# Mutating an antibody Fv against an archaeal PIN domain protein

The target is an archaeal protein annotated as a nucleotide-binding PINc protein, possibly just one domain of it. The binder is an antibody Fv.

Target sequence: MDIVVDANILFSALIKDDHIRGLLLFIKHKIYVPEFILDEINKYKEEIIKRGNISEEEFKEVFNEILENSKINIVPKEDFESYIGKAREISPDLKDIHYFALALKLNCPICSDDKDFKRQDKVKILKTSEVDIY

Starting Fv: VH: QVQLQHSGGGLEQPGGSLRISCAASGFNFSIYRFSWVRQAPGKGLQWVSTISDVGDTEHYADSVRGRFTVSRDTSKNMVYLQMNSLRVEDTALYYCVKQKNFRDFWGQGTLVTVSS VL: DIQMTQSPATLSVSPGETVTLSCRASQSVDYSWAWYRHKAGQAPMILVSGNDFFPSGAPARFSGSGYGTEFTLTITSLQSEDFAVYYCLQYKNAPWTFGQGTKVEVK

In silico complex, binder last:
């Protein structure tokens, strides 16, 4: 089952959460994230570096390792932007509309441990503990 | 070894049609999106068209929309650009570009010349 | 459409020098920019992107910086293969647009 992951899942892998990193590296299904995730990672880069107690060089190495060794597919916004209007109608928080638009386009669940994502019933939300890696 | 082999370039007259092709090898074709980028003589680079990894989404520059069609055939590892209603300004070296996660790899290009 | 304007148009330098090329977008593209090197007779090569901190295959002497409307490419210790034309690209909004090019030539 293919999935969309939210920003916090990727942030956890960047600060070396072994459980989340293992999920991203070993899952058999395709992982999708909207292009918007790059804006969020860049916005919080310095905070991630500080919290992970890593250098900027280490941050870049981990980021590239995750992209090269996982099934993460960063989806350009042009491929799903026609779903933004519908996503705005259902997303509980406007900051998350890109994740919902992508999930609507792909007709797949969002993986998120943020309970606010579950405050709608049009897109299935899975916690990280609920994702089957096989 | 990653390779993008171009074919199908040549000379056409205005109003004519031509299909150019890009044969991929040395990597998993099915997970990559592809773009066509062209360079007219003495000019810079111009994005022309893009096709998604599964082929469900196509994008075109305004200058070619309605005249060009991008397509892919996963069973043959091929990307195509069908160019109809050719104009003199379509004369360019056409590059096939393999893309994933904002990383890319460019083929050597194929020359399309449109003249009377 | 977002216009990309490069400066300088041409730069004459000696091997081993460090140079900085500039690109300006007509509106914000945030981090959605890239730099390419294009040598005559060869395919263009991506060097750096704002959203790609260390692109595969590009030599370490290439670095990019910028956000919004102004971006730079810095090339440390110019090599013989670096005498070429350089293009910036924005991929924030379709149509994706390149700058007009900066030619780096031997002095």
């Amino acid at each position: 089952m293919d999935i969309v992951v939210d920003a916090n899942i990727l942030f956890s892998a960047l600060i070396k959460d072994d459980h989340i990193r293992g999920l991203l590296l070993f899952i058999k299904h395709k992982i999708y994230v909207p292009e918007f995730i790059l804006d969020e990672i860049n916005k919080y880069k310095e905070e991630i570096i500080k919290r992970g107690n890593i250098s900027e060089e280490e941050f870049k190495e981990v980021f590239n390792e995750i992209l090269e060794n996982s099934k993460i597919n960063i989806v350009p916004k042009e491929d799903f932007e026609s779903y933004i209007g519908k996503a705005r109608e259902i997303s509980p928080d406007l900051k998350d509309i890109h994740y919902f638009a992508l999930a609507l386009k792909l007709n797949c669940p969002i993986c998120s441990d943020d309970k606010d994502f579950k405050r709608q019933d049009k897109v299935k939300i899975l916690k990280t503990s609920e994702v089957d890696i096989y | 070894q990653v390779q993008l082999q171009h074919s199908g370039g040549g000379l056409e007259q205005p109003g004519g049609s031509l299909r150019i092709s890009c044969a991929a090898s040395g990597f998993n074709f099915s997970i990559y999106r592809f773009s066509w980028v062209r360079q007219a003589p003495g000019k810079g680079l111009q994005w022309v068209s893009t096709i998604s990894d599964v082929g469900d989404t196509e994008h075109y520059a305004d200058s070619v929309r309605g005249r060009f069609t991008v397509s892919r055939d996963t069973s043959k590892n091929m990307v195509y650009l069908q160019m109809n209603s050719l104009r003199v300004e379509d004369t360019a070296l056409y590059y096939c570009v393999k893309q994933k996660n904002f990383r890319d790899f460019w083929g050597q290009g194929t020359l399309v010349t449109v003249s009377s | 459409d977002i216009q990309m304007t490069q400066s300088p148009a041409t730069l004459s330098v000696s091997p081993g020098e460090t140079v900085t090329l500039s690109c300006r977008a007509s509106q914000s593209v945030d981090y959605s920019w890239a730099w390419y090197r294009h040598k005559a007779g060869q395919a263009p090569m991506i060097l750096v992107s704002g959203n790609d901190f260390f692109p595969s295959g590009a030599p370490a002497r290439f670095s990019g910086s910028g956000y919004g409307t102004e971006f730079t490419l810095t090339i440390t210790s110019l090599q013989s293969e670096d005498f070429a034309v350089y293009y910036c690209l924005q991929y924030k909004n379709a149509p994706w647009t390149f700058g007009q090019g900066t030619k780096v030539e031997v002095k």

The site spans helices carrying Glu35 to Lys45, Glu56 to Glu68, Lys77 to Asp79 and Lys105, plus a strand from Ile72 to Ile74 and nearby residues. Numbering is sequential along each chain. Binder residues are marked VH or VL, and unmarked residues belong to the target.

None of these antibodies has been made or assayed, so every structure and outcome is a prediction. Each variant is built on the best design so far, called the reference, and compared with it.

Variant 1. What does VL serine 32 to tyrosine do? Result: it ranks higher and becomes the reference. The serine only grazes Glu35, whereas the tyrosine lies against Glu35, Leu38 and Asp39 and hydrogen bonds to Asp39. A long side chain with a polar tip seems to suit this acidic stretch, even though VL Lys92 loses its salt bridge to Asp39.

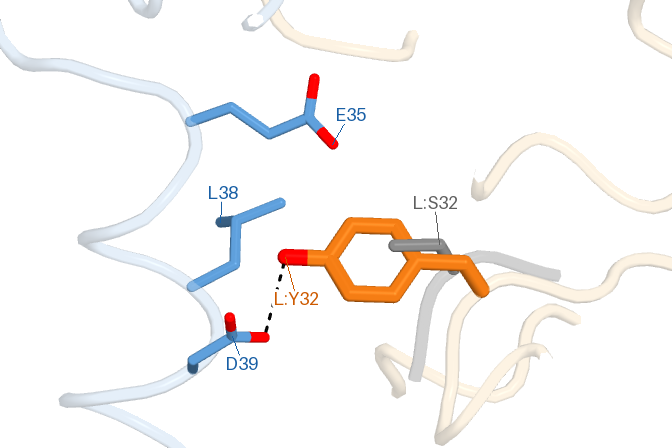
VL serine 32 to tyrosine beside Glu35, Leu38 and Asp39, with the old side chain gray, the new one orange and target residues blue. Here and below, any dashes link polar atoms that lie close in one sampled model; the description keeps to bonds found in a majority of the models.

Variant 2. How does VL phenylalanine 53 to serine fare? Result: it ranks far lower and is dropped. The phenylalanine nestles among Leu38, Ile41, Asn42, Phe59 and Phe63, a mostly hydrophobic patch that a small polar side chain cannot fill. With serine, the Fv has no reliable modelled placement, suggesting that the ring is an anchor.

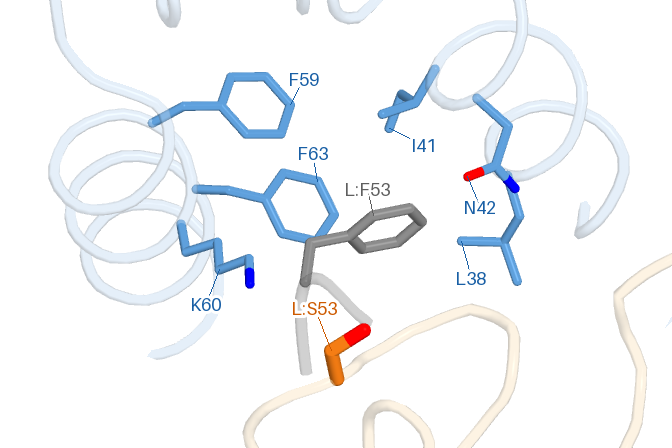
VL phenylalanine 53 to serine, overlaid on the reference pose, with Leu38, Ile41, Asn42, Phe59, Lys60 and Phe63.

Variant 3. What about VL tyrosine 32 to phenylalanine? Result: this is predicted to be strongly deleterious, so tyrosine stays. The ring still touches Glu35 and Leu38, but without the hydroxyl it loses Asp39. Salt bridges from VH Arg33 to Asp79 and VL Asp52 to Lys60 also disappear. Bulk with no polar group is probably a poor match for the two neighboring acids.

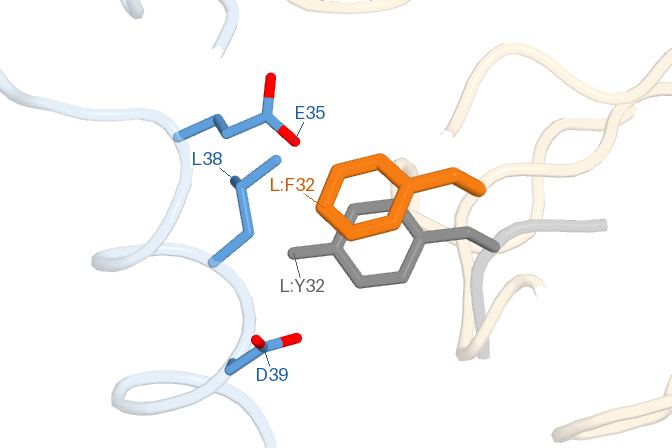
VL tyrosine 32 to phenylalanine near Glu35, Leu38 and Asp39.

Variant 4. What follows from VH threonine 57 to aspartate? Result: the prediction is neutral, and the reference stands. Both residues rest against Asp79. The aspartate adds a salt bridge to Lys105 but brings its negative charge close to Asp79, so attraction and repulsion may cancel.

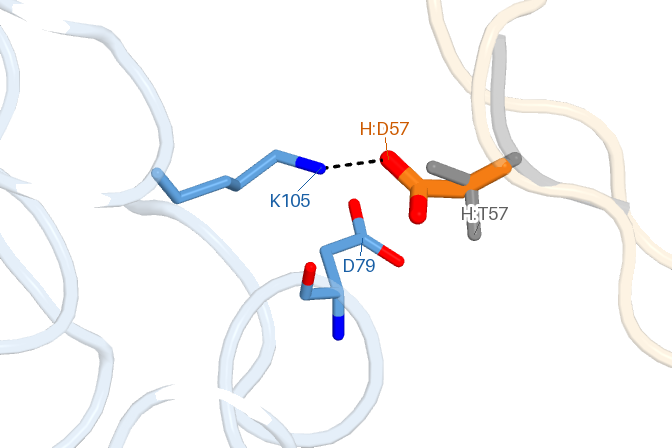
VH threonine 57 to aspartate with Asp79 and Lys105.

Variant 5. What happens with VH asparagine 101 to glycine plus VL aspartate 52 to threonine? Result: the pair is expected to hurt badly and is discarded. In the reference, VH Asn101 touches Ile74 and hydrogen bonds to the backbone of Ile72 and Ile74, while VL Asp52 forms salt bridges with Lys45 and Lys60. The variant cannot be placed confidently on the target. Either loss could be responsible.

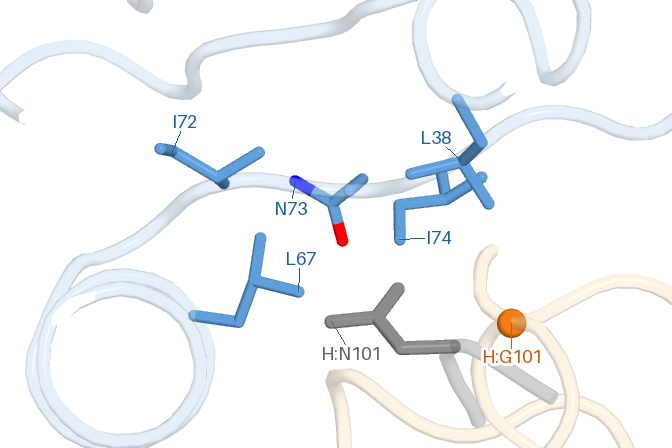
VH asparagine 101 to glycine with Leu38, Leu67, Ile72, Asn73 and Ile74.

Variant 6. How does VH arginine 103 to histidine compare? Result: it ranks about level and is not adopted. Arginine hydrogen bonds to Asn64 and pairs with Glu68, while histidine simply leans on Glu68. Contacts shift elsewhere too, with VL Tyr32 gaining a bond to the Glu35 backbone and VH Phe102 losing Glu35 and Ile74. The arginine's polar bonds appear replaceable.

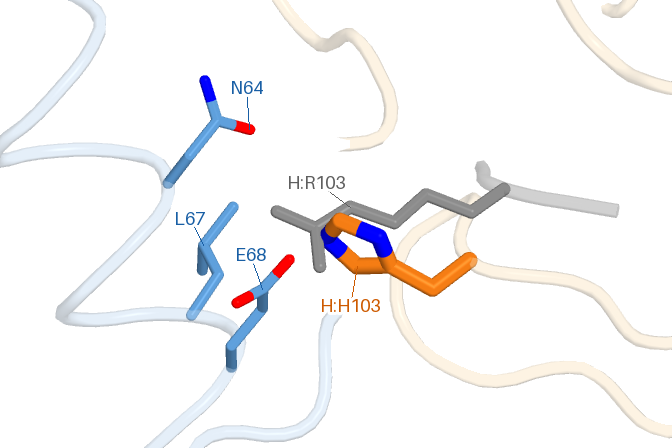
VH arginine 103 to histidine near Asn64, Leu67 and Glu68.

Variant 7. And VL asparagine 51 to glycine? Result: the variant ranks much lower, so the reference is unchanged. The asparagine hydrogen bonds to Asn42, but glycine makes no lasting contact, and VL Phe54 loses touch with Ile74. Removing the side chain may both leave a gap and loosen CDR-L2, the loop that carries VL Phe53.

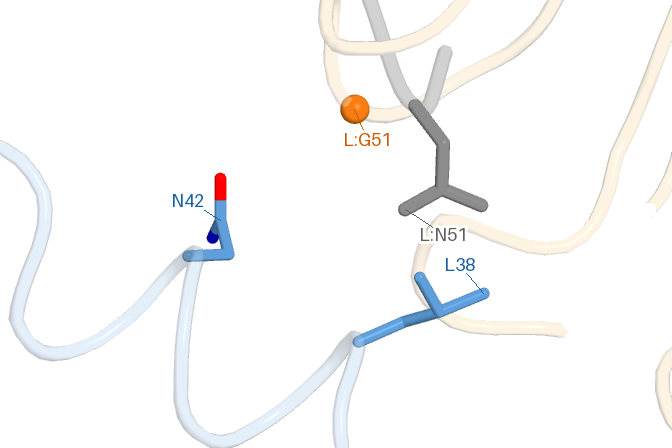
VL asparagine 51 to glycine beside Leu38 and Asn42.

Variant 8. What comes of VH aspartate 56 to tyrosine with VL aspartate 52 to asparagine? Result: together they are predicted to be neutral, and neither is kept. VH position 56 loses its salt bridge to Lys105, though VH Val54 and VH Thr57 pick up contacts with that lysine. VL position 52 gives up its bridges to Lys45 and Lys60 but escapes the like charge of Glu56. These bridges look dispensable, which hints that the VH glycine was the larger problem in variant 5.

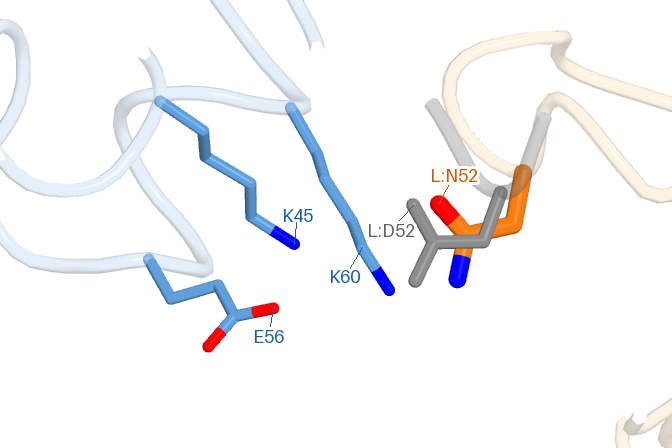
VL aspartate 52 to asparagine with Lys45, Glu56 and Lys60.

Variant 9. What is the effect of VL asparagine 51 to phenylalanine with VL lysine 92 to tyrosine? Result: the combination is expected to help and becomes the reference. VL Phe51 trades the hydrogen bond to Asn42 for packing against Leu38 and Asn42. VL Tyr92 keeps the backbone bond to Lys77 while removing a positive charge near it. Elsewhere, VH Asp53 gains a salt bridge to Lys30 and VL Asp52 loses one to Lys60. Better packing and less repulsion are both plausible, but neither mutation can be credited alone.

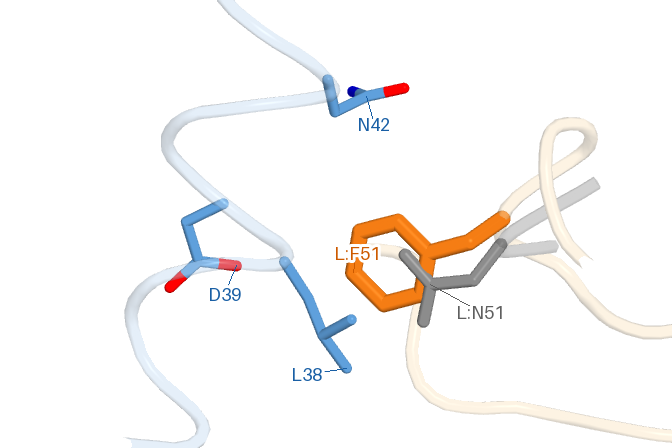
VL asparagine 51 to phenylalanine with Leu38, Asp39 and Asn42.

Variant 10. Where does VH valine 54 to tyrosine land? Result: it ranks much like the reference and is set aside. Valine just brushes Lys30, whereas tyrosine reaches the target's Tyr32 and Leu106. VH Asp53 and VH Lys100 also gain hydrogen bonds. The contacts do not explain why these additions bring no gain.

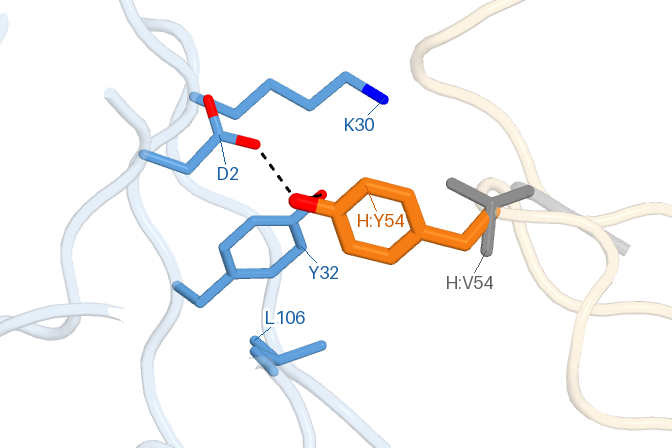
VH valine 54 to tyrosine among the target's Asp2, Lys30, Tyr32 and Leu106.

Variant 11. How about VH serine 30 to glycine with VH lysine 100 to asparagine? Result: the pair ranks far lower and is rejected. VH position 30 barely reaches Lys30 either way. VH Lys100 hydrogen bonds to the Ile72 backbone, while the shorter asparagine finds no steady partner. VH Asn101 also loses its bond to Ile74, VH Phe102 leaves Glu35, and VH Asp53 loses its bridge to Lys30. A disturbed CDR-H3 is one possible cause, but the two mutations are not separated.

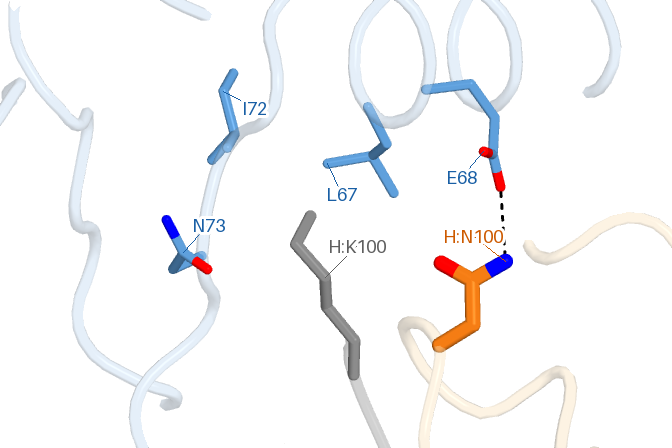
VH lysine 100 to asparagine near Leu67, Glu68, Ile72 and Asn73.

Variant 12. What does VH isoleucine 31 to aspartate bring? Result: it is predicted to be beneficial and becomes the reference. Both residues only skim Lys30 and Asn73, so direct contacts offer little explanation. An acid may suit the nearby lysine, and VH Asp53 gains a hydrogen bond to the target's Tyr32. VH Lys100 loses its bond to Ile72, so that bond alone is unlikely to explain variant 11.

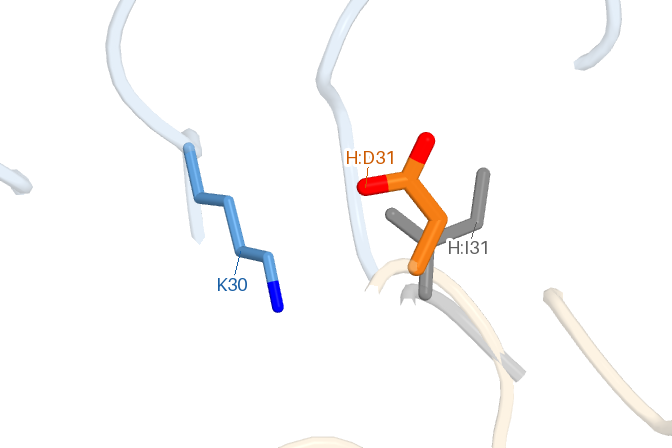
VH isoleucine 31 to aspartate beside Lys30.

Variant 13. How does VL tyrosine 32 to arginine perform? Result: no real change is predicted, and tyrosine is retained. Arginine still lies against Glu35 and replaces the hydrogen bond to Asp39 with salt bridges to both acids. Taken with serine and phenylalanine, this suggests that the position needs reach and a hydrogen bond donor more than a ring.

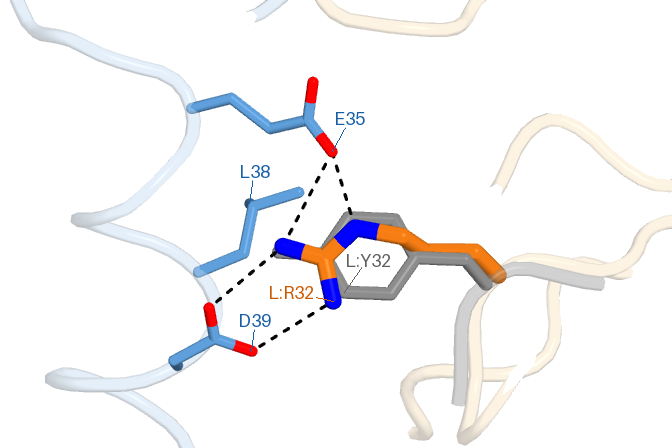
VL tyrosine 32 to arginine with Glu35, Leu38 and Asp39.

Variant 14. What happens with VL phenylalanine 54 to aspartate? Result: it ranks about the same and is not carried forward. The ring covers Leu38, Phe63 and Leu67, whereas the aspartate makes no consistent contact. VH Asn101 gains a bond to the Leu67 backbone, which may compensate. Despite its hydrophobic contacts, this ring seems far less important than VL Phe53.

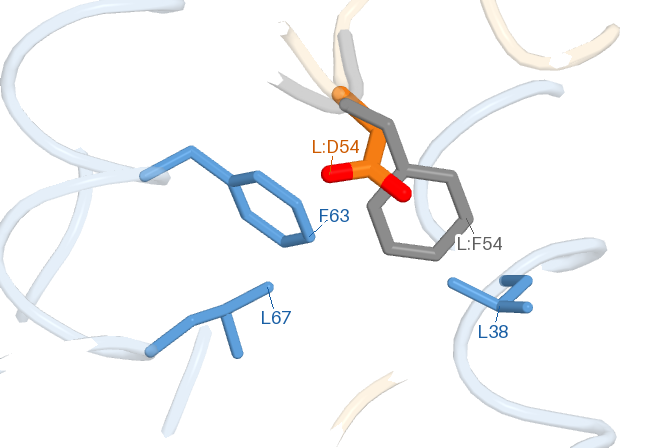
VL phenylalanine 54 to aspartate near Leu38, Phe63 and Leu67.

Variant 15. What about VL tyrosine 92 to tryptophan? Result: it is expected neither to help nor to hurt, so the reference holds. Both residues bond to Lys77 through their own backbone, which probably leaves the larger ring little to add.

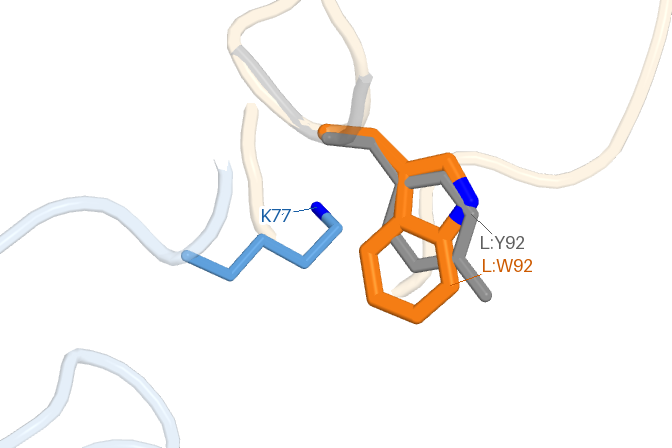
VL tyrosine 92 to tryptophan beside Lys77.

The best design is variant 12, which ranks far above the start and has a confidently predicted interface. It carries VH isoleucine 31 to aspartate, VL serine 32 to tyrosine, VL asparagine 51 to phenylalanine and VL lysine 92 to tyrosine.

Final Fv: VH: QVQLQHSGGGLEQPGGSLRISCAASGFNFSDYRFSWVRQAPGKGLQWVSTISDVGDTEHYADSVRGRFTVSRDTSKNMVYLQMNSLRVEDTALYYCVKQKNFRDFWGQGTLVTVSS VL: DIQMTQSPATLSVSPGETVTLSCRASQSVDYYWAWYRHKAGQAPMILVSGFDFFPSGAPARFSGSGYGTEFTLTITSLQSEDFAVYYCLQYYNAPWTFGQGTKVEVK

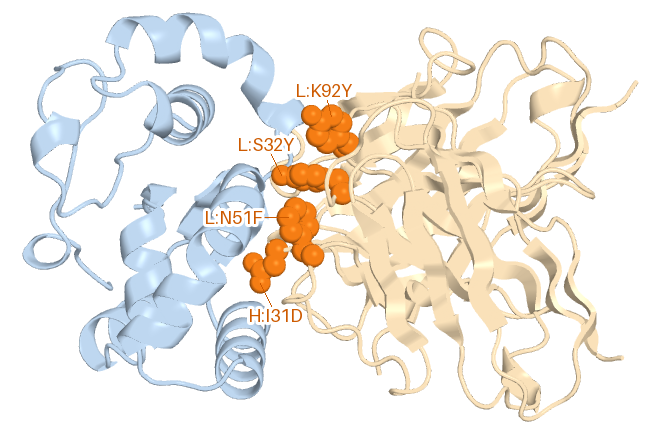
The final complex, with the target pale blue, the binder pale orange and side chains that differ from the start as orange spheres.

So what does this target want? The predictions favor a large hydrophobic side chain at VL 53, set among Leu38, Ile41, Phe59 and Phe63, and a long hydrogen bond donor, tyrosine or arginine, at VL 32 facing Glu35 and Asp39. VL 51 needs a side chain that reaches Asn42, and phenylalanine there does well in combination with tyrosine at VL 92. Aspartate is preferred over isoleucine at VH 31.

The models also support keeping VH Lys100 and VH Asn101 beside the Ile72 to Ile74 strand, although each was changed only as part of a pair. VH Phe102 on Leu38 and Ile74, and VH Arg33, VH His59 and VL Trp96 around Glu78 and Asp79, contribute contacts but remain untested.

The predictions argue against serine at VL 53, phenylalanine at VL 32 and glycine at VL 51. They show little reward for extra bulk at VH 54 or VL 92, or for a new salt bridge that puts an acid next to Asp79.